An antibody Fv against the BetR N-terminal domain-containing protein of Rothia

A single arginine, projecting from a helix of the target, is contacted by both chains of the starting antibody. The target is a transcription regulator BetR N-terminal domain-containing protein from Rothia, and the sequence used may be just one domain of it. Nothing here is measured in a laboratory: every structure and every outcome comes from a prediction model.

Target sequence: MYFMNTGRSISVEVGMNVRAELARSGQTIAAAATALNMSAPAFRRRLKGQVPFNVAELKEIQRITGTPFSDLVKVTEKAIAV

Starting Fv: VH: QVQLQESGPGLVKPSETLSLTCTVSGGSISSSKAYWGWIRQPPGKGLEWIGSIYYSGTTYYNPSLKSRVTISVDTSKNQFSLKMNSMTAADTAVYYCAREGQLIYRGYIVPLPIGFNYWGQGTLVTVSS VL: QSALTQPPSVSGAPGQRVAISCTGSSANIGAGEYVHWYQQLPRTAPKLLIYGDSNRPSGVPDRFSGSQSGTSASLVITGLQPEDEADYFCQSTDSSLSANVFGTGTKVTVL

This is the structural model for those sequences.
């Protein structure tokens, strides 16, 4: 089974990029939320794309993950269930 | 394709221990980045999550059942199992094994649960007084 | 942790729209945890219908849609078909206990 997420908003795609970079860099959602000075629920709402990440928040994500800013805002990738 | 099949006794006496096994085929527990779960459904009623296990042995249990439940994995047999002590009539249910998958995005497994995406056919366990 | 609350039943005629609510709390849906939906046809295992609030797995018709807001989620079925007569369950996670929680279930009847 795999999933296509076509037509998702850019906020949803950015949230997926952030999730991937947290996983790559070994950062937990709790640690990232703390680094952004926000609660875990508030951070999850951003990860879901319900609230867009702002530029300052994305720069902090870049700092803790080492990910180039362009990779955080990139879209058009497929998501695959395993 | 991944397939799951429950096996074990269909009848258990009150106060005894239920032991069920889920055999996985078409995929490998040891190579999967997924959690393997047990869910039950009393006849005519809703679904209740019992617990899940990652292939490394880390377990997560429904707090209301945790005191009497043990889930284990045997990667050499590609199986995972449920042991539930002190069975009562209230435990009569169809027991399902299922796989709780993970999402791959940009080559990484992201921390986004996708729910139980593969299920066994279920096995009825009756607790007869 | 309490089960997620769903109406016991909803009904509609073929071609109509029905909606199923799933009400949680600040410990699960309200904490930003995702909601999944399952369809269970009579005498069969549940089947994943919607994951991550609003995503459809391959093979699920686009007449099924999900949404989430606040502490609640909703499954909508448009163009209701006789084969949609089934039980539907939502599922989320209690973020503090790392525990899955299912909804109470909704029987959809096609009139």
């Amino acid at each position: 089974m795999y999933f296509m997420n076509t037509g998702r908003s850019i906020s949803v795609e950015v949230g997926m990029n952030v999730r991937a970079e947290l996983a790559r860099s070994g950062q937990t959602i709790a640690a990232a939320a703390t680094a952004l000075n926000m609660s875990a629920p508030a951070f999850r709402r951003r990860l879901k794309g319900q609230v867009p990440f702002n530029v300052a928040e994305l720069k902090e994500i870049q700092r803790i993950t080492g990910t180039p800013f362009s990779d955080l805002v990139k879209v058009t990738e497929k998501a695959i269930a395993v | 394709q991944v397939q799951l099949q429950e096996s074990g006794p269909g009848l258990v006496k009150p106060s005894e221990t239920l032991s069920l096994t889920c055999t996985v085929s078409g995929g490998s527990i040891s190579s999967s980045k997924a959690y393997w779960g047990w869910i039950r459904q009393p006849p005519g009623k809703g679904l209740e999550w019992i617990g899940s296990i990652y292939y490394s042995g880390t377990t997560y249990y429904n707090p209301s059942l945790k005191s009497r439940v043990t889930i284990s994995v045997d990667t050499s047999k590609n199986q995972f199992s449920l042991k539930m002590n002190s069975m009562t009539a209230a435990d009569t249910a169809v027991y399902y094994c299922a796989r709780e998958g993970q999402l791959i995005y940009r080559g990484y497994i992201v921390p986004l649960p996708i729910g139980f995406n593969y299920w066994g056919q279920g096995t009825l366990v009756t607790v007869s007084s | 942790q309490s089960a997620l609350t769903q109406p016991p039943s909803v009904s509609g005629a073929p071609g109509q729209r029905v909606a199923i609510s799933c009400t949680g709390s600040s410990a699960n849906i309200g904490a930003g945890e995702y909601v999944h939906w399952y369809q269970q046809l009579p005498r069969t295992a549940p089947k994943l219908l919607i994951y991550g609030d609003s995503n459809r797995p391959s093979g699920v018709p686009d007449r099924f849609s999900g949404s989430q807001s606040g502490t609640s989620a909703s499954l909508v079925i448009t163009g209701l078909q006789p084969e949609d007569e089934a039980d539907y369950f939502c599922q989320s996670t209690d973020s503090s206990l790392s525990a899955n929680v299912f909804g109470t279930g909704t029987k959809v009847t096609v009139l």

Numbering runs sequentially along each chain. Antibody residues are marked VH or VL, and unmarked residues belong to the target. Initially, CDR-H3 lies across the helix bearing that arginine, Arg19, and pairs with the C-terminal strand, Ile80 to Val82. The VL domain faces Arg44 and Lys48. Each candidate is compared with the parent sequence, the best design up to that point.

(1) Arginine in place of VH Ile104, in CDR-H3, is predicted to improve binding. Both residues form a backbone hydrogen bond with Ile80 and rest against Val82, while neighbouring VH Tyr105 gains contact with Ala20. Arginine's long stem may preserve the packing while its charged tip faces solvent, but the contacts do not clearly explain the gain. This candidate becomes the parent sequence.

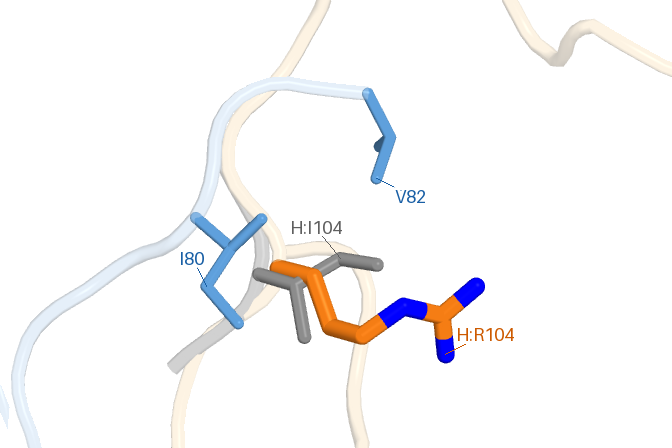
Arginine in place of VH Ile104 beside Ile80 and Val82, with the old side chain gray, the new one orange and target residues blue. Throughout, dashed lines are the polar contacts of just the one model drawn; the discussion ignores those that don't recur across predictions.

(2) With glutamate in place of VH Ile114, also in CDR-H3, predicted binding is greatly reduced. The isoleucine packs against Ala81, whereas the mutant cannot be placed on the target with confidence. A carboxylate is probably costly against a methyl group that offers no polar partner. The parent sequence is kept.

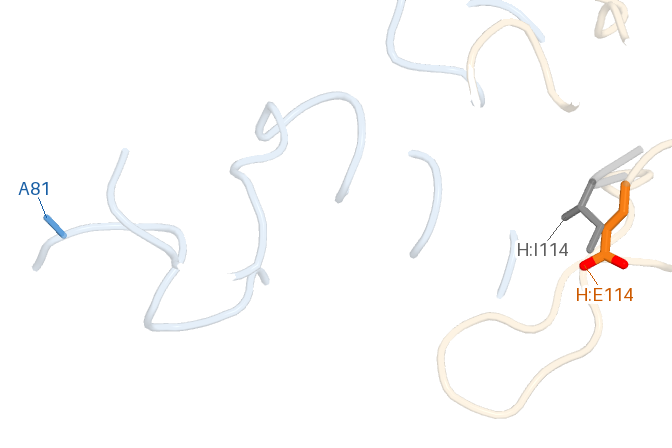
Glutamate in place of VH Ile114, with Ala81.

(3) Aspartate in place of VL Gly32, in CDR-L1, scores far below the parent sequence and is discarded. The glycine only grazes Arg44 and Lys48. An acid might seem well suited to these basic neighbours, yet no reliable complex emerges. The loop may need glycine's small size or backbone freedom.

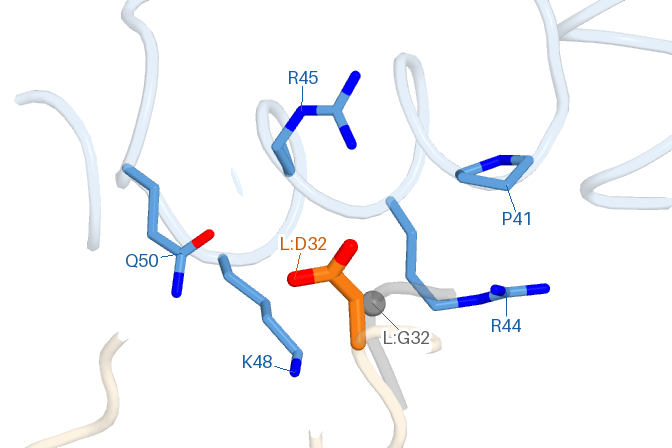
Aspartate in place of VL Gly32, near Arg44, Arg45 and Lys48.

(4) This candidate has asparagine in place of VH Arg104, valine in place of VH Leu112 and tyrosine in place of VL Asp53. It is much less likely to bind, by the model, and is dropped. The original residues respectively pair with the terminal strand, pack on Arg19 and form a salt bridge from CDR-L2 to Lys48. Tyrosine cannot make that bridge, but with three mutations and no dependable structure, the cause remains open.

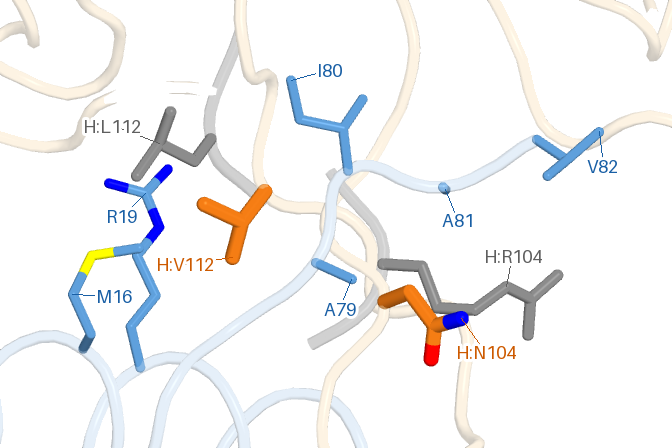
Asparagine in place of VH Arg104 and valine in place of VH Leu112, with Arg19, Ile80 and Val82.

(5) Arginine in place of VL Gly32 underperforms badly in silico, leaving the parent sequence unchanged. The light contact with Arg44 and Lys48 gives way to an uncertain binding mode. Charge repulsion could contribute, but since aspartate also fares poorly, a shared problem of space or loop shape is more plausible.

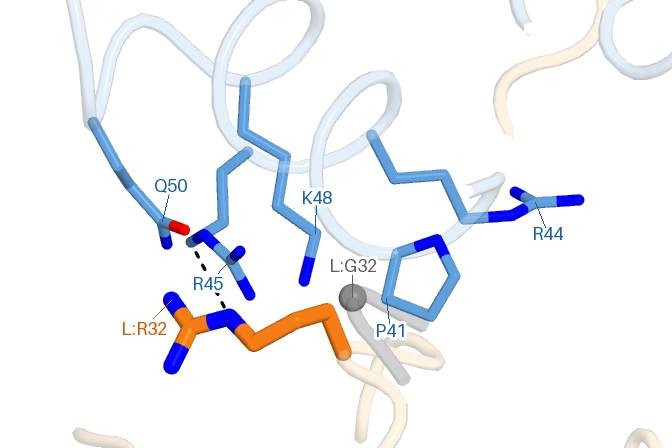
Arginine in place of VL Gly32, near Arg44, Arg45 and Lys48.

(6) Valine in place of VH Leu112, glutamine in place of VH Asn117 and phenylalanine in place of VL Tyr34 are together predicted to improve binding greatly. In CDR-H3, the valine still packs on Arg19, and the glutamine brushes Ala81 and Val82, where asparagine had no steady contact. In CDR-L1, the phenylalanine gives up tyrosine's hydrogen bond to Arg19, stays against Arg19 and Lys48, and adds Leu47, a fitting nonpolar partner. Meanwhile the VH Pro113 backbone gains a hydrogen bond to Arg19, VH Tyr105 gains one to Glu21, and VH Leu103 leaves Ala81. No single mutation can be credited, and all three are carried forward.

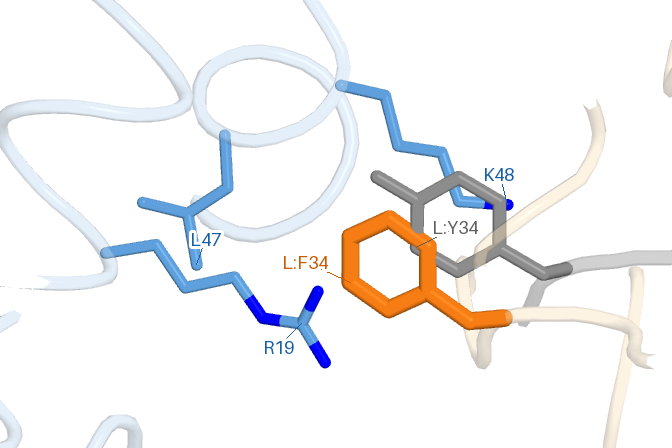
Phenylalanine in place of VL Tyr34, with Arg19, Leu47 and Lys48.

(7) Lysine in place of VL Ser95, in CDR-L3, is predicted to impair binding severely and is not kept. The serine lies at the fringe of Arg44, while the lysine finds no stable partner. Backbone hydrogen bonds from VL Ala31 to Arg44 and from VL Gly32 to Lys48 also disappear. A long cation near this basic patch may unsettle the adjacent CDR-L1.

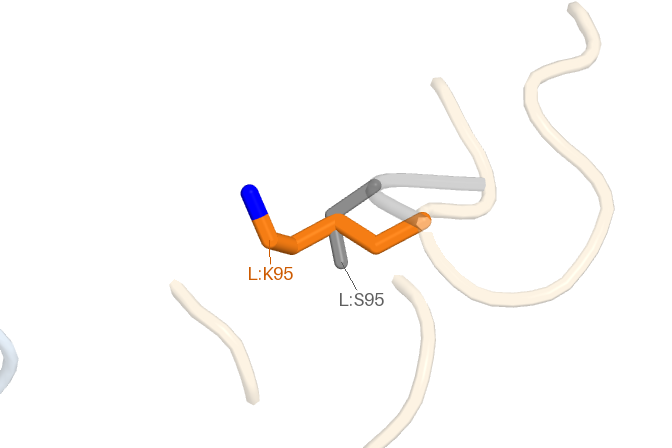
Lysine in place of VL Ser95, with the old binder laid onto the new pose and no target residue close enough to draw.

(8) Phenylalanine in place of VL Asn55, in CDR-L2, outperforms the parent sequence in silico. The asparagine has no consistent target contact, but the aromatic ring packs against Arg8, Val12 and Met16. It probably helps by covering nonpolar surface on the helix and the aliphatic stem of Arg8. The mutation joins the parent sequence.

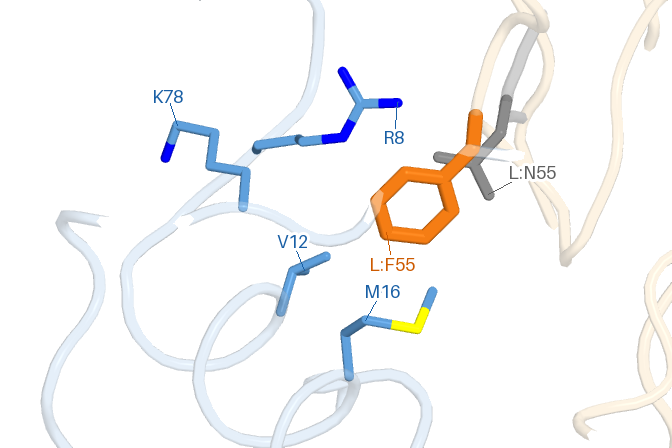
Phenylalanine in place of VL Asn55, with Arg8, Val12 and Met16.

(9) Aspartate in place of VL Gly32 is combined with two reversions, tyrosine in place of VL Phe34 and asparagine in place of VL Phe55. Predicted binding is sharply reduced. The aspartate keeps glycine's backbone hydrogen bond to Lys48 and adds salt bridges to Arg45 and Lys48. However, the tyrosine lacks the Leu47 contact, the asparagine exchanges the ring's packing for a hydrogen bond to Arg8, and VH Pro113 loses its bond to Arg19. New charge pairs thus do not ensure a better prediction, and the parent sequence stands.

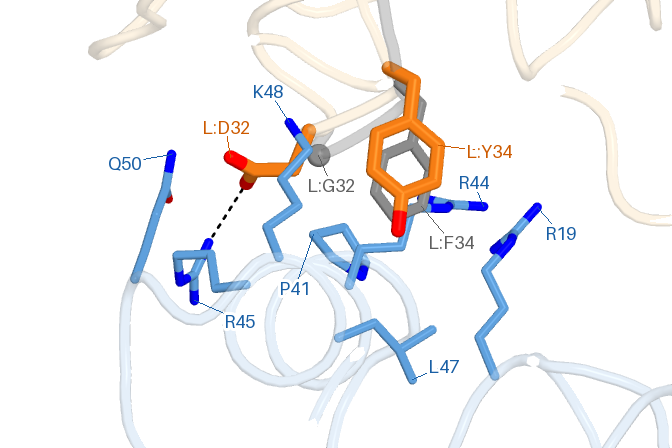
Aspartate in place of VL Gly32 and tyrosine in place of VL Phe34, with Arg19, Arg45, Leu47 and Lys48.

(10) With tyrosine in place of each of VL Gly32, VL Asp53 and VL Arg56, the candidate scores far below the parent sequence and is set aside. The glycine backbone and the aspartate both hold Lys48, while the CDR-L2 arginine only skims Arg8. The model finds no convincing arrangement for the mutant. Crowding and loss of the Lys48 salt bridge are plausible causes that cannot be separated here.

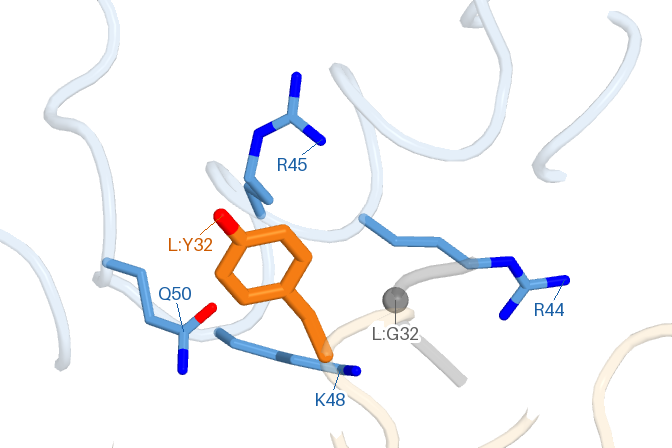
Tyrosine in place of VL Gly32, near Arg44, Arg45 and Lys48.

(11) Glycine in place of VH Val110, in CDR-H3, makes the antibody far less likely to bind, by the model. The valine sits against Ala20 and Arg24, and without it the placement of the antibody is uncertain. Glycine presumably both removes this packing and loosens the loop. The valine stays.

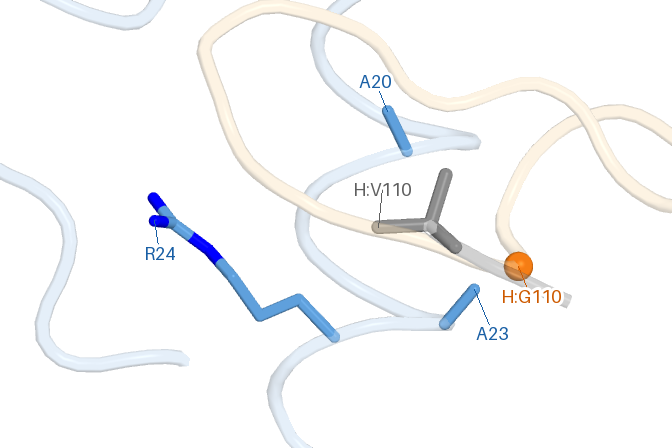
Glycine in place of VH Val110, laid onto the earlier design's pose, with Ala20, Ala23 and Arg24.

(12) Histidine in place of VH Arg104 is predicted to impair binding. It retains the backbone bond to Ile80 and the contact with Val82, and also packs on Ile80. Elsewhere, VH Tyr105 gains a hydrogen bond to Asn17 but leaves Ala79, and VL Gly32 loses its bond to Lys48. The local contacts do not account for the decline. Arginine is retained.

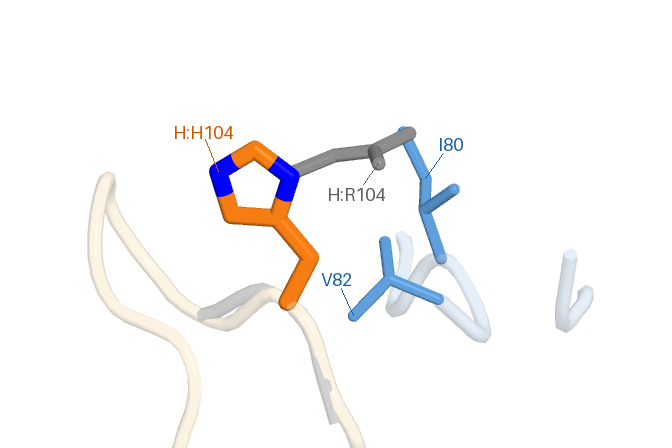
Histidine in place of VH Arg104, with Ile80 and Val82.

(13) A candidate with aspartate in place of VH Pro111, alanine in place of VL Gly30 and arginine in place of VL Tyr51 underperforms heavily in silico. The CDR-H3 proline's contact with Ala23 vanishes, and the framework tyrosine's packing on Ala81 dwindles to a graze. The CDR-L1 alanine forms a backbone hydrogen bond to Arg45, which glycine hardly reaches, while VH Tyr105 trades Glu21 for Met16, Asn17 and Thr76. Charged groups probably suit the two target alanines poorly, though no mutation is isolated. None is adopted.

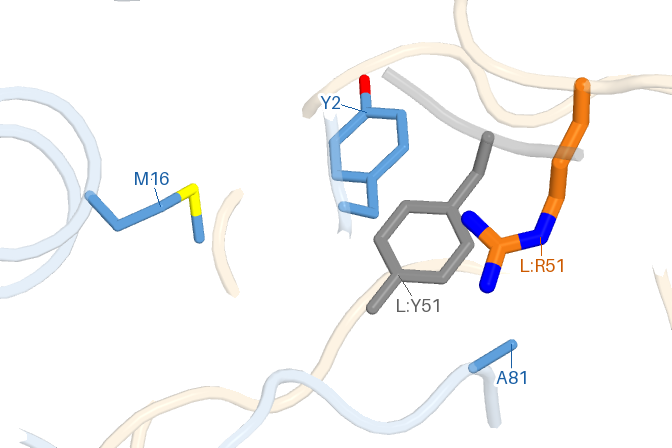
Arginine in place of VL Tyr51, with Tyr2, Met16 and Ala81.

(14) Isoleucine in place of VH Arg104, tryptophan in place of VL Ala31 and glutamine in place of VL Phe55 leave predicted binding much reduced. The antibody shifts on the target, although the isoleucine keeps the strand contacts. In CDR-L1, the tryptophan rests on Ala40 and Pro41 without alanine's backbone bond to Arg44. The glutamine touches Phe3 instead of Arg8, Val12 and Met16. Undoing two earlier gains probably contributes, so the tryptophan cannot be judged alone. The parent sequence is unchanged.

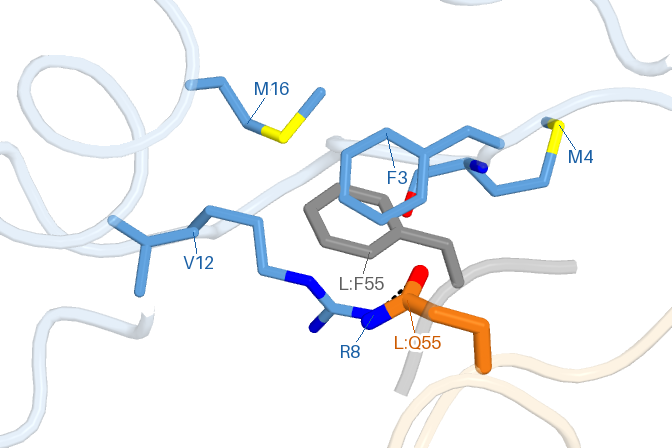
Glutamine in place of VL Phe55, with Phe3, Arg8, Val12 and Met16.

(15) Lysine in place of VL Gly52, in CDR-L2, scores far lower and is rejected. The glycine lies at the edge of Arg19, and the lysine only brushes Met16. Around it, VH Leu103 leaves Met16, VH Pro113 loses its bond to Arg19 and VL Phe34 leaves Leu47. A long, positive side chain seems to disturb the packing around Arg19.

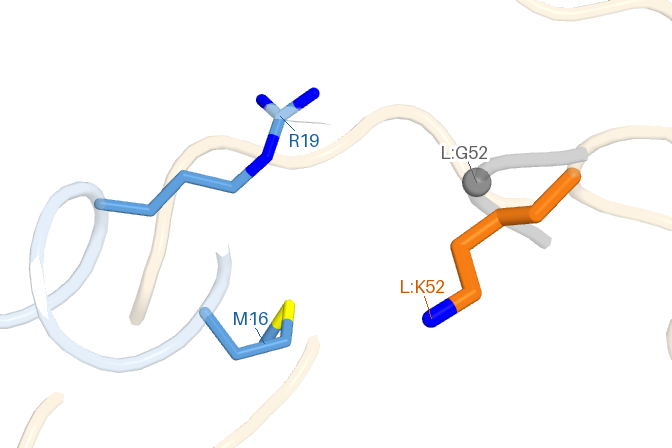
Lysine in place of VL Gly52, with Met16 and Arg19.

(16) With histidine in place of VH Tyr118, at the end of CDR-H3, predicted binding is essentially unchanged. The smaller ring has only a faint contact with Val82, where tyrosine packs, but VH Gln117 settles against Ala81 and may compensate. The parent sequence keeps its tyrosine.

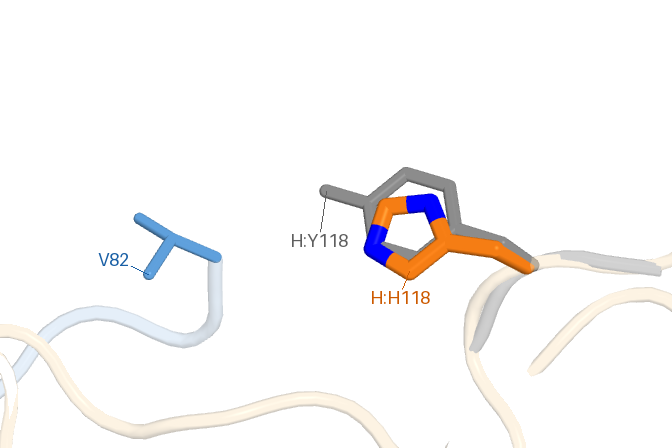
Histidine in place of VH Tyr118, with Val82.

(17) Threonine in place of VH Arg104, asparagine in place of VH Tyr105 and glutamate in place of VL Tyr51 are predicted to impair binding severely, and none is kept. In the parent sequence, VH Arg104 pairs with the strand, VL Tyr51 covers Ala81, and VH Tyr105 spans Asn17, Ala20, Glu21 and Ala79, hydrogen bonding to Glu21. The mutant yields no trustworthy complex. Replacing two aromatic rings with smaller polar groups is a likely, though unproven, cause.

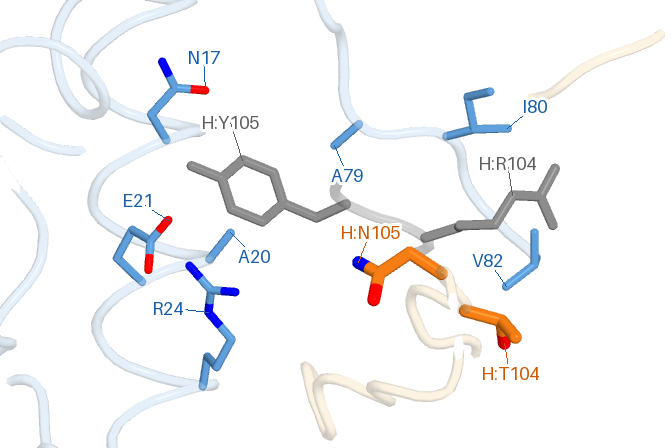
Asparagine in place of VH Tyr105 and threonine in place of VH Arg104, laid onto the earlier design's pose, with Asn17, Glu21, Ala79 and Ile80.

(18) With lysine in place of VH Arg104 and leucine in place of both VH Tyr105 and VL Tyr51, the candidate scores far below the parent sequence and is discarded. The lysine preserves the strand contacts. The VH leucine touches Ala20, Glu77 and Ala79 but loses Asn17 and Glu21, and the VL leucine meets Phe3 instead of Ala81. Contacts with Arg19, Arg24 and Val82 are lost elsewhere. Hydrophobicity alone may not replace the tyrosines' shape and hydrogen bonding, although the mutations are only tested together.

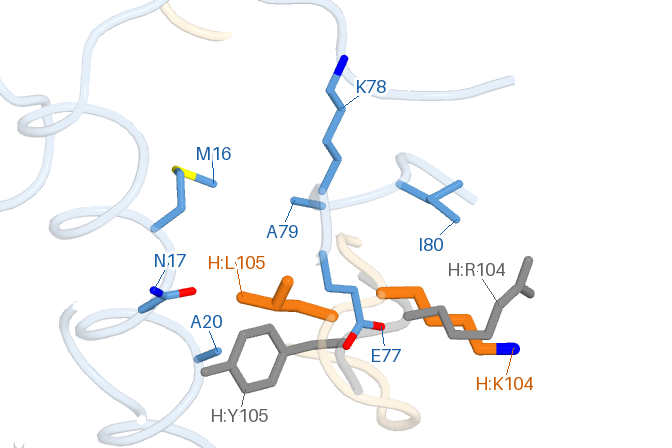
Leucine in place of VH Tyr105 and lysine in place of VH Arg104, with Asn17, Ala20, Glu77, Ala79 and Ile80.

The best design overall is candidate 8, which carries VH Arg104, VH Val112, VH Gln117, VL Phe34 and VL Phe55. Its modelled interface is confident, and it is much more likely to bind than the starting Fv, by the model.

Final Fv: VH: QVQLQESGPGLVKPSETLSLTCTVSGGSISSSKAYWGWIRQPPGKGLEWIGSIYYSGTTYYNPSLKSRVTISVDTSKNQFSLKMNSMTAADTAVYYCAREGQLRYRGYIVPVPIGFQYWGQGTLVTVSS VL: QSALTQPPSVSGAPGQRVAISCTGSSANIGAGEFVHWYQQLPRTAPKLLIYGDSFRPSGVPDRFSGSQSGTSASLVITGLQPEDEADYFCQSTDSSLSANVFGTGTKVTVL

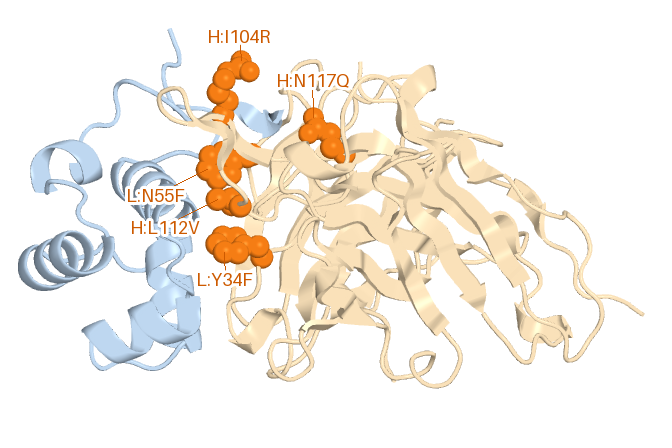
The final complex, with the target pale blue, the antibody pale orange and side chains that differ from the start as orange spheres.

For this target, the predictions favor a CDR-H3 that pairs through its backbone with Ile80 and Val82, with arginine preferred over isoleucine or histidine at VH 104. They favor nonpolar packing on Ala81 from VH Ile114 and on Ala20 and Arg24 from VH Val110. The best design also keeps VH Tyr105 bridging helix and strand, and surrounds Arg19 with VH Val112, VL Phe34 and the VH Pro113 backbone. On the VL side, an aromatic ring at VL 55 is favored against Arg8, Val12 and Met16. Arg44 and Lys48 are held by the CDR-L1 backbone and by the acidic VL Glu33 and VL Asp53.

The predictions disfavor charged side chains in place of VL Gly32, lysine at VL 52 or VL 95, an acid at VH 114 and glycine at VH 110. Replacements of VH Tyr105, VL Tyr51 and VL Asp53 also fare poorly, though only combinations are tested. Small residues with faint contacts can matter greatly here, so the predictions favor preserving them while extending packing onto uncovered nonpolar surface.